# Side-chain preferences of a nanobody modelled against a mannose PTS component

## The starting complex

The starting design was a 113-residue nanobody directed at the bacterial PTS system mannose-specific EIIAB component 2.

Target sequence: MLRILIATHGSLAPALLASASMVYGELPAVATVSLTEEGGIEAFRTEFEQTLRRHGAGADGVLVLCDMECGTPYNVACRFAFDPEWPQPLAVVTGVNFPMLLMSAELLDAVDVHEAARQLLAQALESMVIAAPAVAHQQDDNF

Starting nanobody: QVQLQESGGGLVQAGGSLRLSCAASGNTKRLIIMGWYRQAPGKEREFVAAISIAGSIDYADSVKGRFTISRDNAKNTVYLQMNSLKPEDTAVYYCASILYKYWGQGTQVTVSS

All structures and changes in binding were computed, and none was measured. Residues are numbered sequentially along each chain, without an antibody numbering scheme.

CDR1 lay against target Glu106 and Asp109, with its Ile32 on target Tyr24 and Leu102. CDR2 ran along target Met22 to Tyr24. In CDR3, Leu99 and Tyr100 covered the helical surface around target Met103, while framework Arg45, Tyr94 and Trp103 met target Phe143. Each step introduced mutations into the template, meaning the best design up to that point.

## The loops over the target helices

Step 1 introduced A54G+S56I+I57T, and predicted binding weakened relative to the template. Gly54 kept the backbone hydrogen bond to target Val23 but lost alanine's packing on target Tyr24. Ile56, lacking a hydroxyl, gave up the bond to the target Met22 backbone, and position 57 made no lasting contact in either form. The pose shifted, and no single mutation could be held responsible.

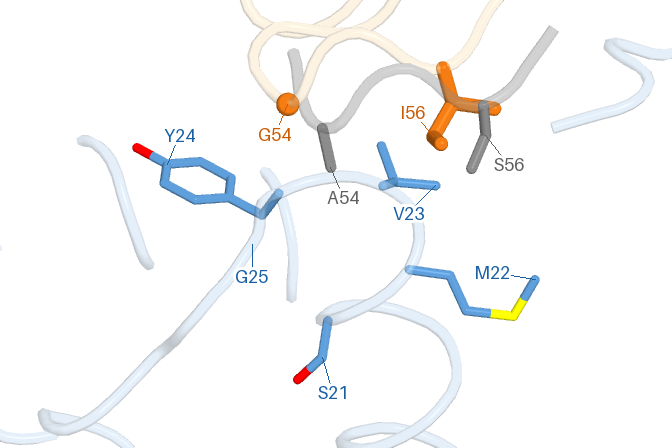
A54G and S56I near target Met22 to Tyr24, with old side chains in gray, new ones in orange and target residues in blue. Dashes in these pictures mark polar contacts in a single prediction; the description keeps to bonds found in a majority of the models.

With Y100W in step 2, the computed verdict was impairment. Tryptophan preserved tyrosine's hydrogen bond to target Glu106 and its packing on Met103 and Gln123, but leaned on target Leu107 instead of Glu106. The nanobody moved, gaining CDR1 backbone bonds to Glu106 while its Leu99 left target Pro99. The larger ring may have displaced its neighbour.

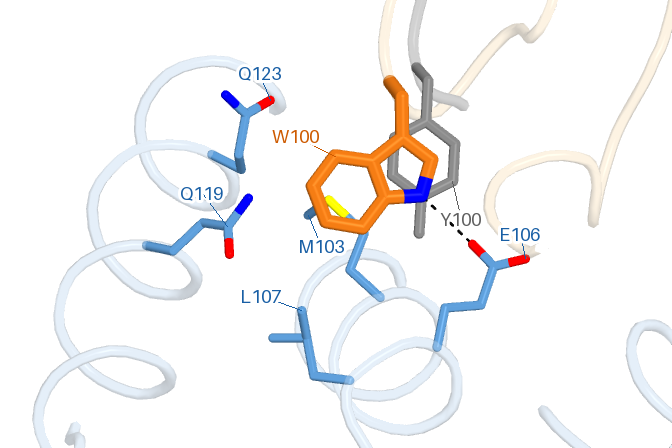
Y100W beside target Met103, Glu106, Leu107 and Gln123.

In step 3, the predicted effect of S52W+I53Y was negative. Ser52 had hydrogen-bonded to the target Val23 backbone, and Ile53 had rested on target Tyr24. The variant could not be placed reliably, so crowding by the aromatic rings remained only a possible explanation.

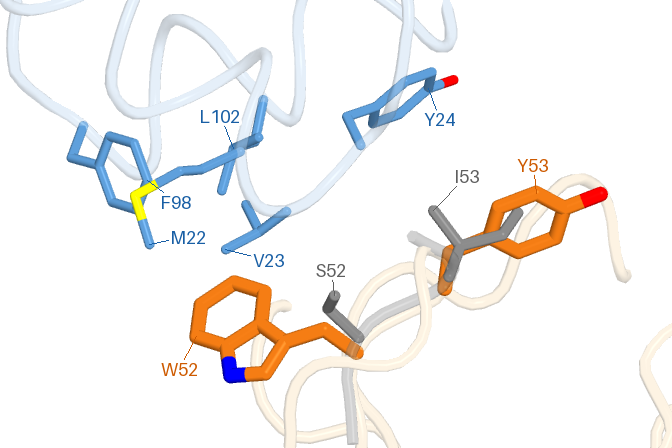
S52W and I53Y near target Val23 and Tyr24.

Step 4 evaluated L99R, and the prediction was strongly unfavorable. Leucine had nestled among target Pro99, Leu102 and Met103, whereas arginine yielded no dependable pose. A long, charged side chain probably suited this nonpolar patch poorly.

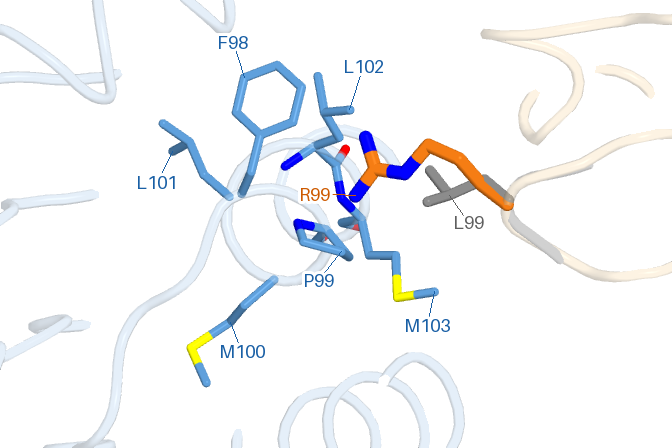
L99R near target Pro99, Leu102 and Met103, with the variant laid onto the earlier design's pose.

Step 5 combined K29R+I32F+Y100R, and modelled binding fell far below that of the template. The mutations replaced the lysine paired with target Asp109, the isoleucine on target Tyr24 and Leu102, and the tyrosine on target Met103. The resulting pose was too uncertain to show which mattered most.

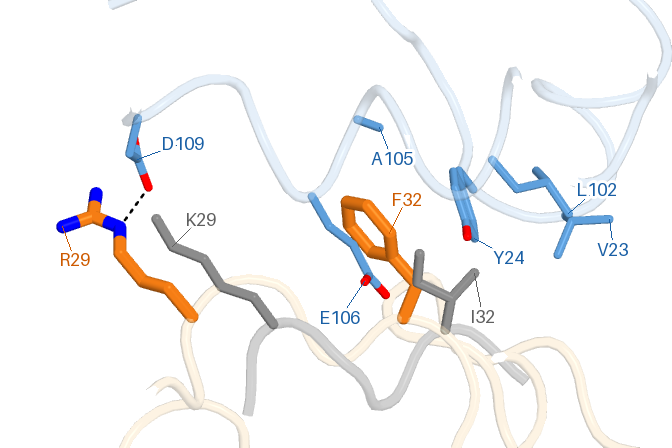
I32F and K29R near target Tyr24, Leu102, Glu106 and Asp109.

## The CDR2 edge and the CDR3 flank

For L31F+I53R in step 6, the predicted verdict was improvement, and the variant became the template. Arg53 retained isoleucine's packing on target Tyr24 and added hydrogen bonds to the target backbone at Val23 and Tyr24. Binder Ala54 now packed on Val23, although framework Glu44 left target Pro133. Phe31 only grazed target Glu106, where leucine had made no steady contact. Arginine's blend of a nonpolar stem and a hydrogen-bonding tip plausibly suited this edge, but neither mutation was tested alone.

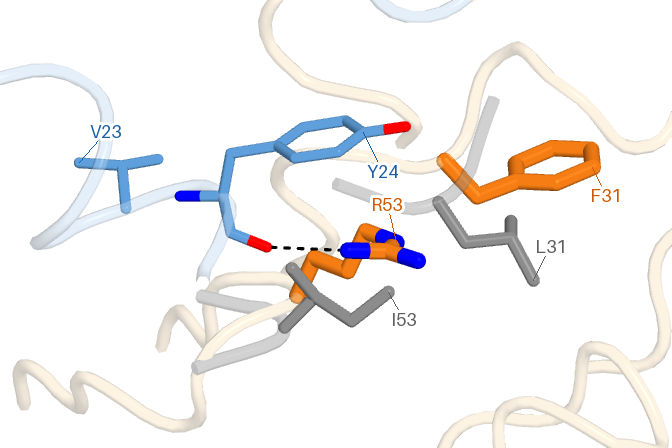
I53R and L31F, shown with target Val23 and Tyr24.

The computed effect of Y100R alone, in step 7, was negative. Arginine formed a salt bridge with target Glu106 and a hydrogen bond to Gln123, but lost tyrosine's packing on target Met103 and Gln123. The polar gains apparently did not repay the loss of the ring.

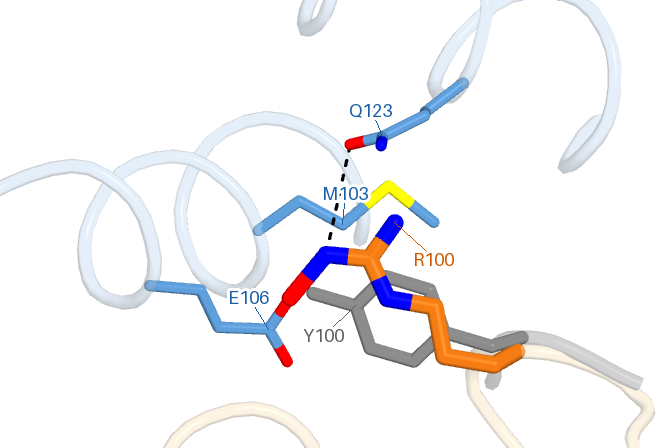
Y100R among target Met103, Glu106 and Gln123.

Step 8 tested S52V+S56I+K101R; the prediction was favorable, and all were carried forward. Val52 still packed on target Val23 without serine's hydrogen bond, and Ile56 merely brushed target Met22. Arg101 packed on target Val129, whereas lysine had bonded to the target Glu126 backbone. Better nonpolar contact may have outweighed the lost bonds, though the credit could not be divided. S56I, also present in step 1, was evidently tolerable in this combination.

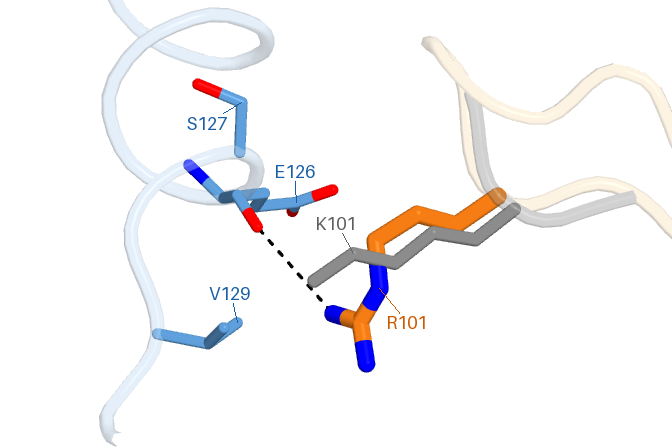
K101R beside target Glu126, Ser127 and Val129.

With V52M+A54W+Y100A in step 9, predicted binding weakened sharply. No trustworthy pose emerged. Larger side chains replaced the small ones against target Val23, and the ring covering target Met103 was removed, so either crowding or lost packing could have contributed.

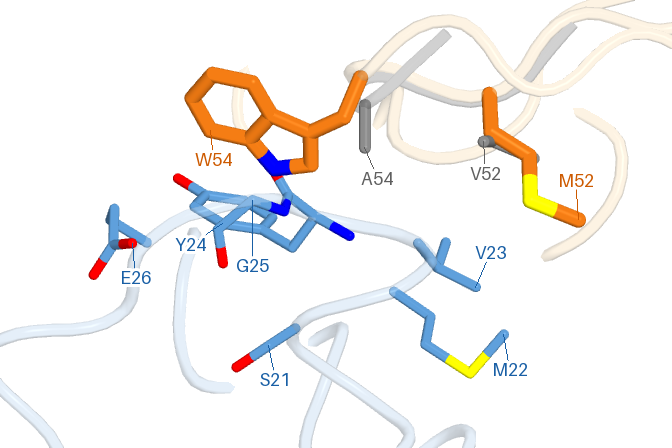
A54W and V52M near target Ser21 to Glu26, with the variant laid onto the earlier design's pose.

## The nonpolar patch around target Leu102

When I32F was introduced alone in step 10, the computed verdict was severe impairment. Isoleucine had fitted between target Tyr24, Leu102 and Glu106, but phenylalanine left the pose unresolved. Since both are hydrophobic, size and shape were the likely problem. This mutation could also have accounted for the loss in step 5.

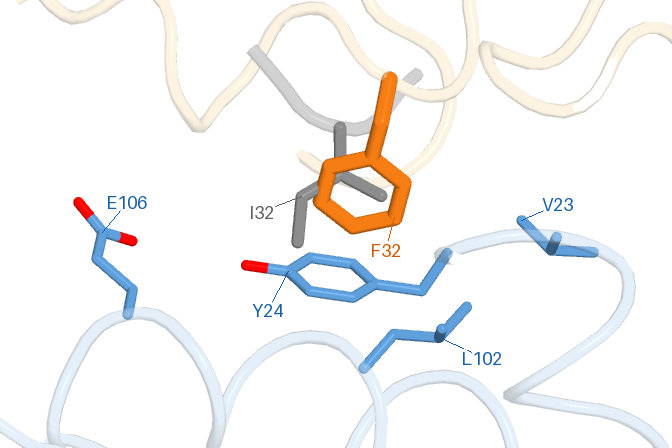
I32F among target Val23, Tyr24, Leu102 and Glu106.

In step 11, the modelled effect of L99F was strongly negative. Phenylalanine touched the same target residues as leucine: Pro99, Leu102 and Met103. Elsewhere, binder Ile33 lost target Val23 and binder Tyr100 lost target Gln123, suggesting that the ring was accommodated at the expense of the surrounding fit.

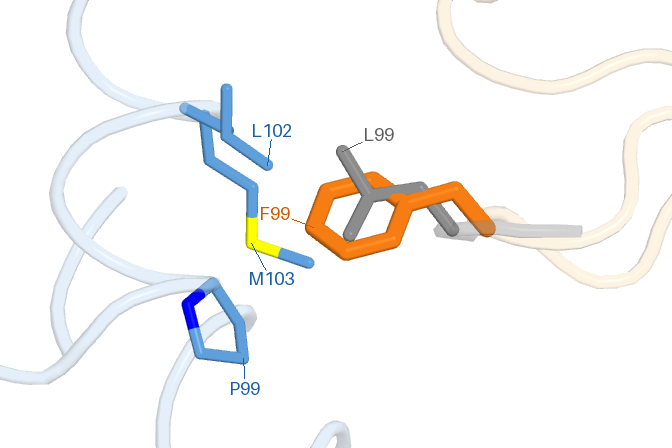
L99F against target Pro99, Leu102 and Met103.

## CDR1 and the acidic rim

Step 12 evaluated K29Y, and the prediction was unfavorable. Tyrosine still packed on target Glu106, but lysine's bond to that residue's backbone and its salt bridge with target Asp109 disappeared, and the pose shifted. An uncharged ring was presumably a poor match for this acidic site.

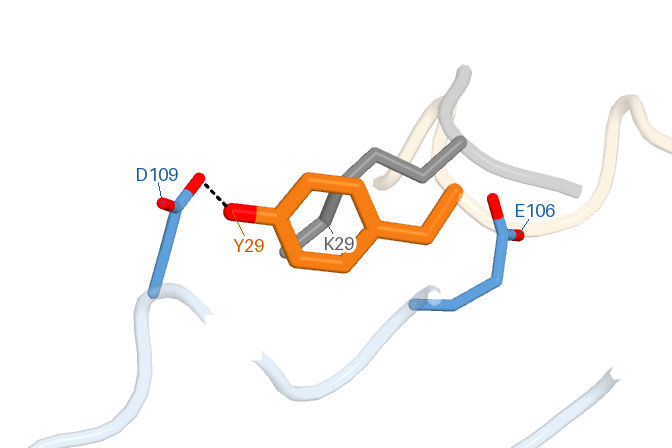
K29Y beside target Glu106 and Asp109.

Step 13 introduced R30G, which improved predicted binding and gave the new template. Arg30 had formed a salt bridge with target Glu106 in the starting design, but by now bonded to it only through the binder backbone, as glycine also did. Binder Tyr100 gained packing on Glu106, and framework Tyr94 on target Phe143. Removing a long side chain may have let the surfaces settle closer.

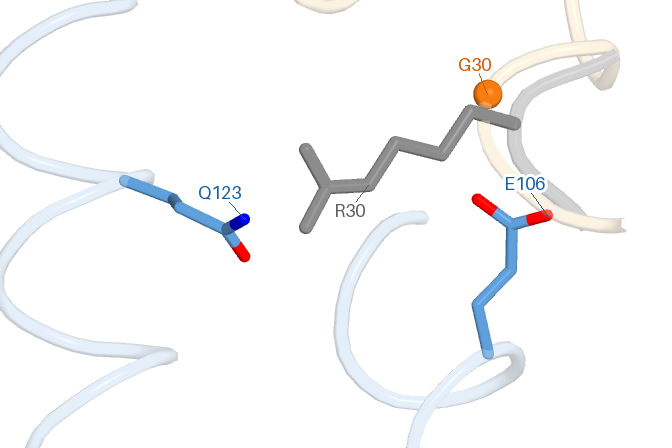
R30G near target Glu106 and Gln123.

## The CDR3 tip and the outer loops

For K29R+L99W+Y100N in step 14, the expected verdict was major impairment, and no convincing pose was found. The mutations altered the partner of target Asp109, enlarged the side chain on target Pro99 and Leu102, and removed the ring over target Met103. The result agreed with earlier losses at these positions without isolating a cause.

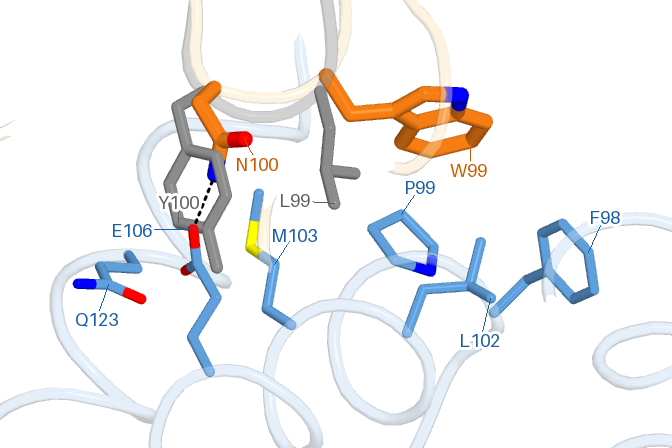
L99W and Y100N near target Pro99, Leu102, Met103, Glu106 and Gln123.

The predicted effect of Y100P in step 15 was strongly negative, with the pose left uncertain. Tyrosine had spanned target Met103, Glu106 and Gln123 and hydrogen-bonded to Glu106. Proline probably lacked that reach and may also have distorted the loop.

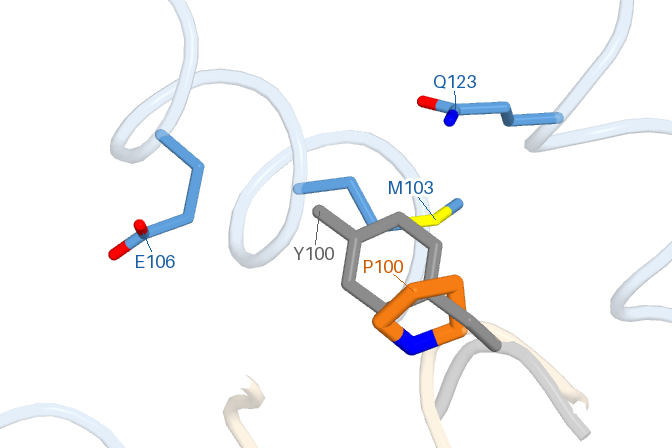
Y100P near target Met103, Glu106 and Gln123.

Step 16 tested K29H+R53I+A54N, and the computed call was highly unfavorable. His29 kept only its packing on target Glu106, losing the salt bridge with Asp109. Ile53 packed on target Val23 but gave up arginine's backbone bonds and its contact with Tyr24. Asn54 traded a bond to the target Val23 backbone for one to Met22. Binder Ile33 also left Val23, and framework Arg45 and Tyr94 left target Phe143, so the damage appeared widespread.

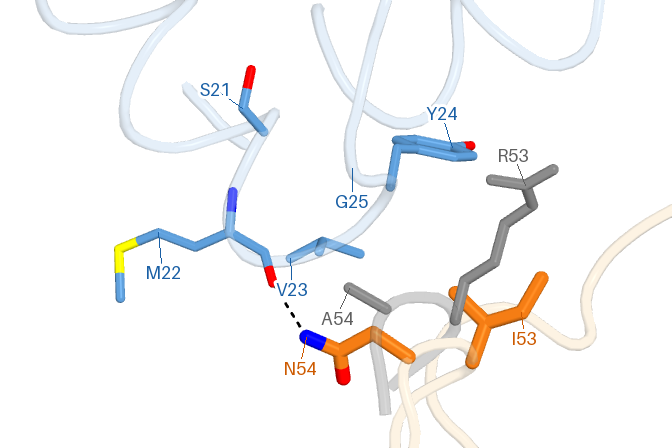
A54N and R53I along target Ser21 to Gly25.

## The final complex

The best design came from step 13 and carried R30G+L31F+S52V+I53R+S56I+K101R. It was predicted to bind far better than the starting nanobody, with a confidently modelled interface.

Final nanobody: QVQLQESGGGLVQAGGSLRLSCAASGNTKGFIIMGWYRQAPGKEREFVAAIVRAGIIDYADSVKGRFTISRDNAKNTVYLQMNSLKPEDTAVYYCASILYRYWGQGTQVTVSS

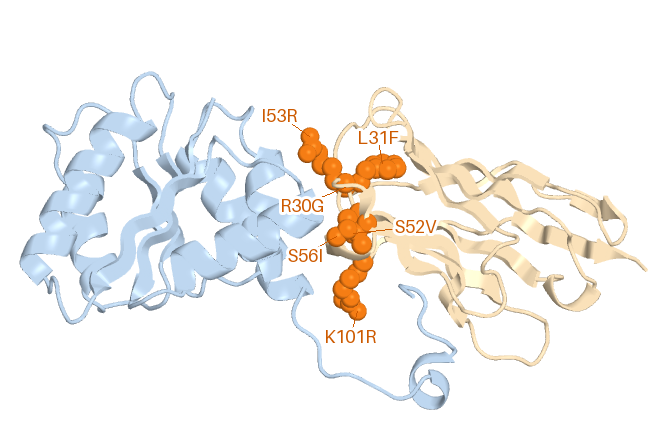
The whole final complex, with the target in pale blue, the binder in pale orange and side chains that differ from the start as orange spheres.

The predictions favored medium-sized aliphatic side chains on the patch around target Leu102, supplied by binder Ile32 and Leu99. Tyrosine at binder position 100 outperformed every replacement tried, covering target Met103 and Gln123 while bonding to Glu106. The acidic rim favored Lys29 opposite target Asp109, with glycine at position 30.

Along target Val23 and Tyr24, the preferred arrangement was compact Val52 and Ala54 flanking Arg53, with hydrogen bonds to the target backbone. Binder Arg101 reached target Glu126 and Val129, although it, Val52 and Arg53 were each gained only in combination with other mutations. Framework packing on target Phe143 completed the interface.

The predictions argued against aromatic rings at binder positions 32 and 99, charge at 99, loss of the positive charge at 29, and trading the tyrosine at 100 for a salt bridge. More tentatively, they disfavored bulky residues at 52 and 54.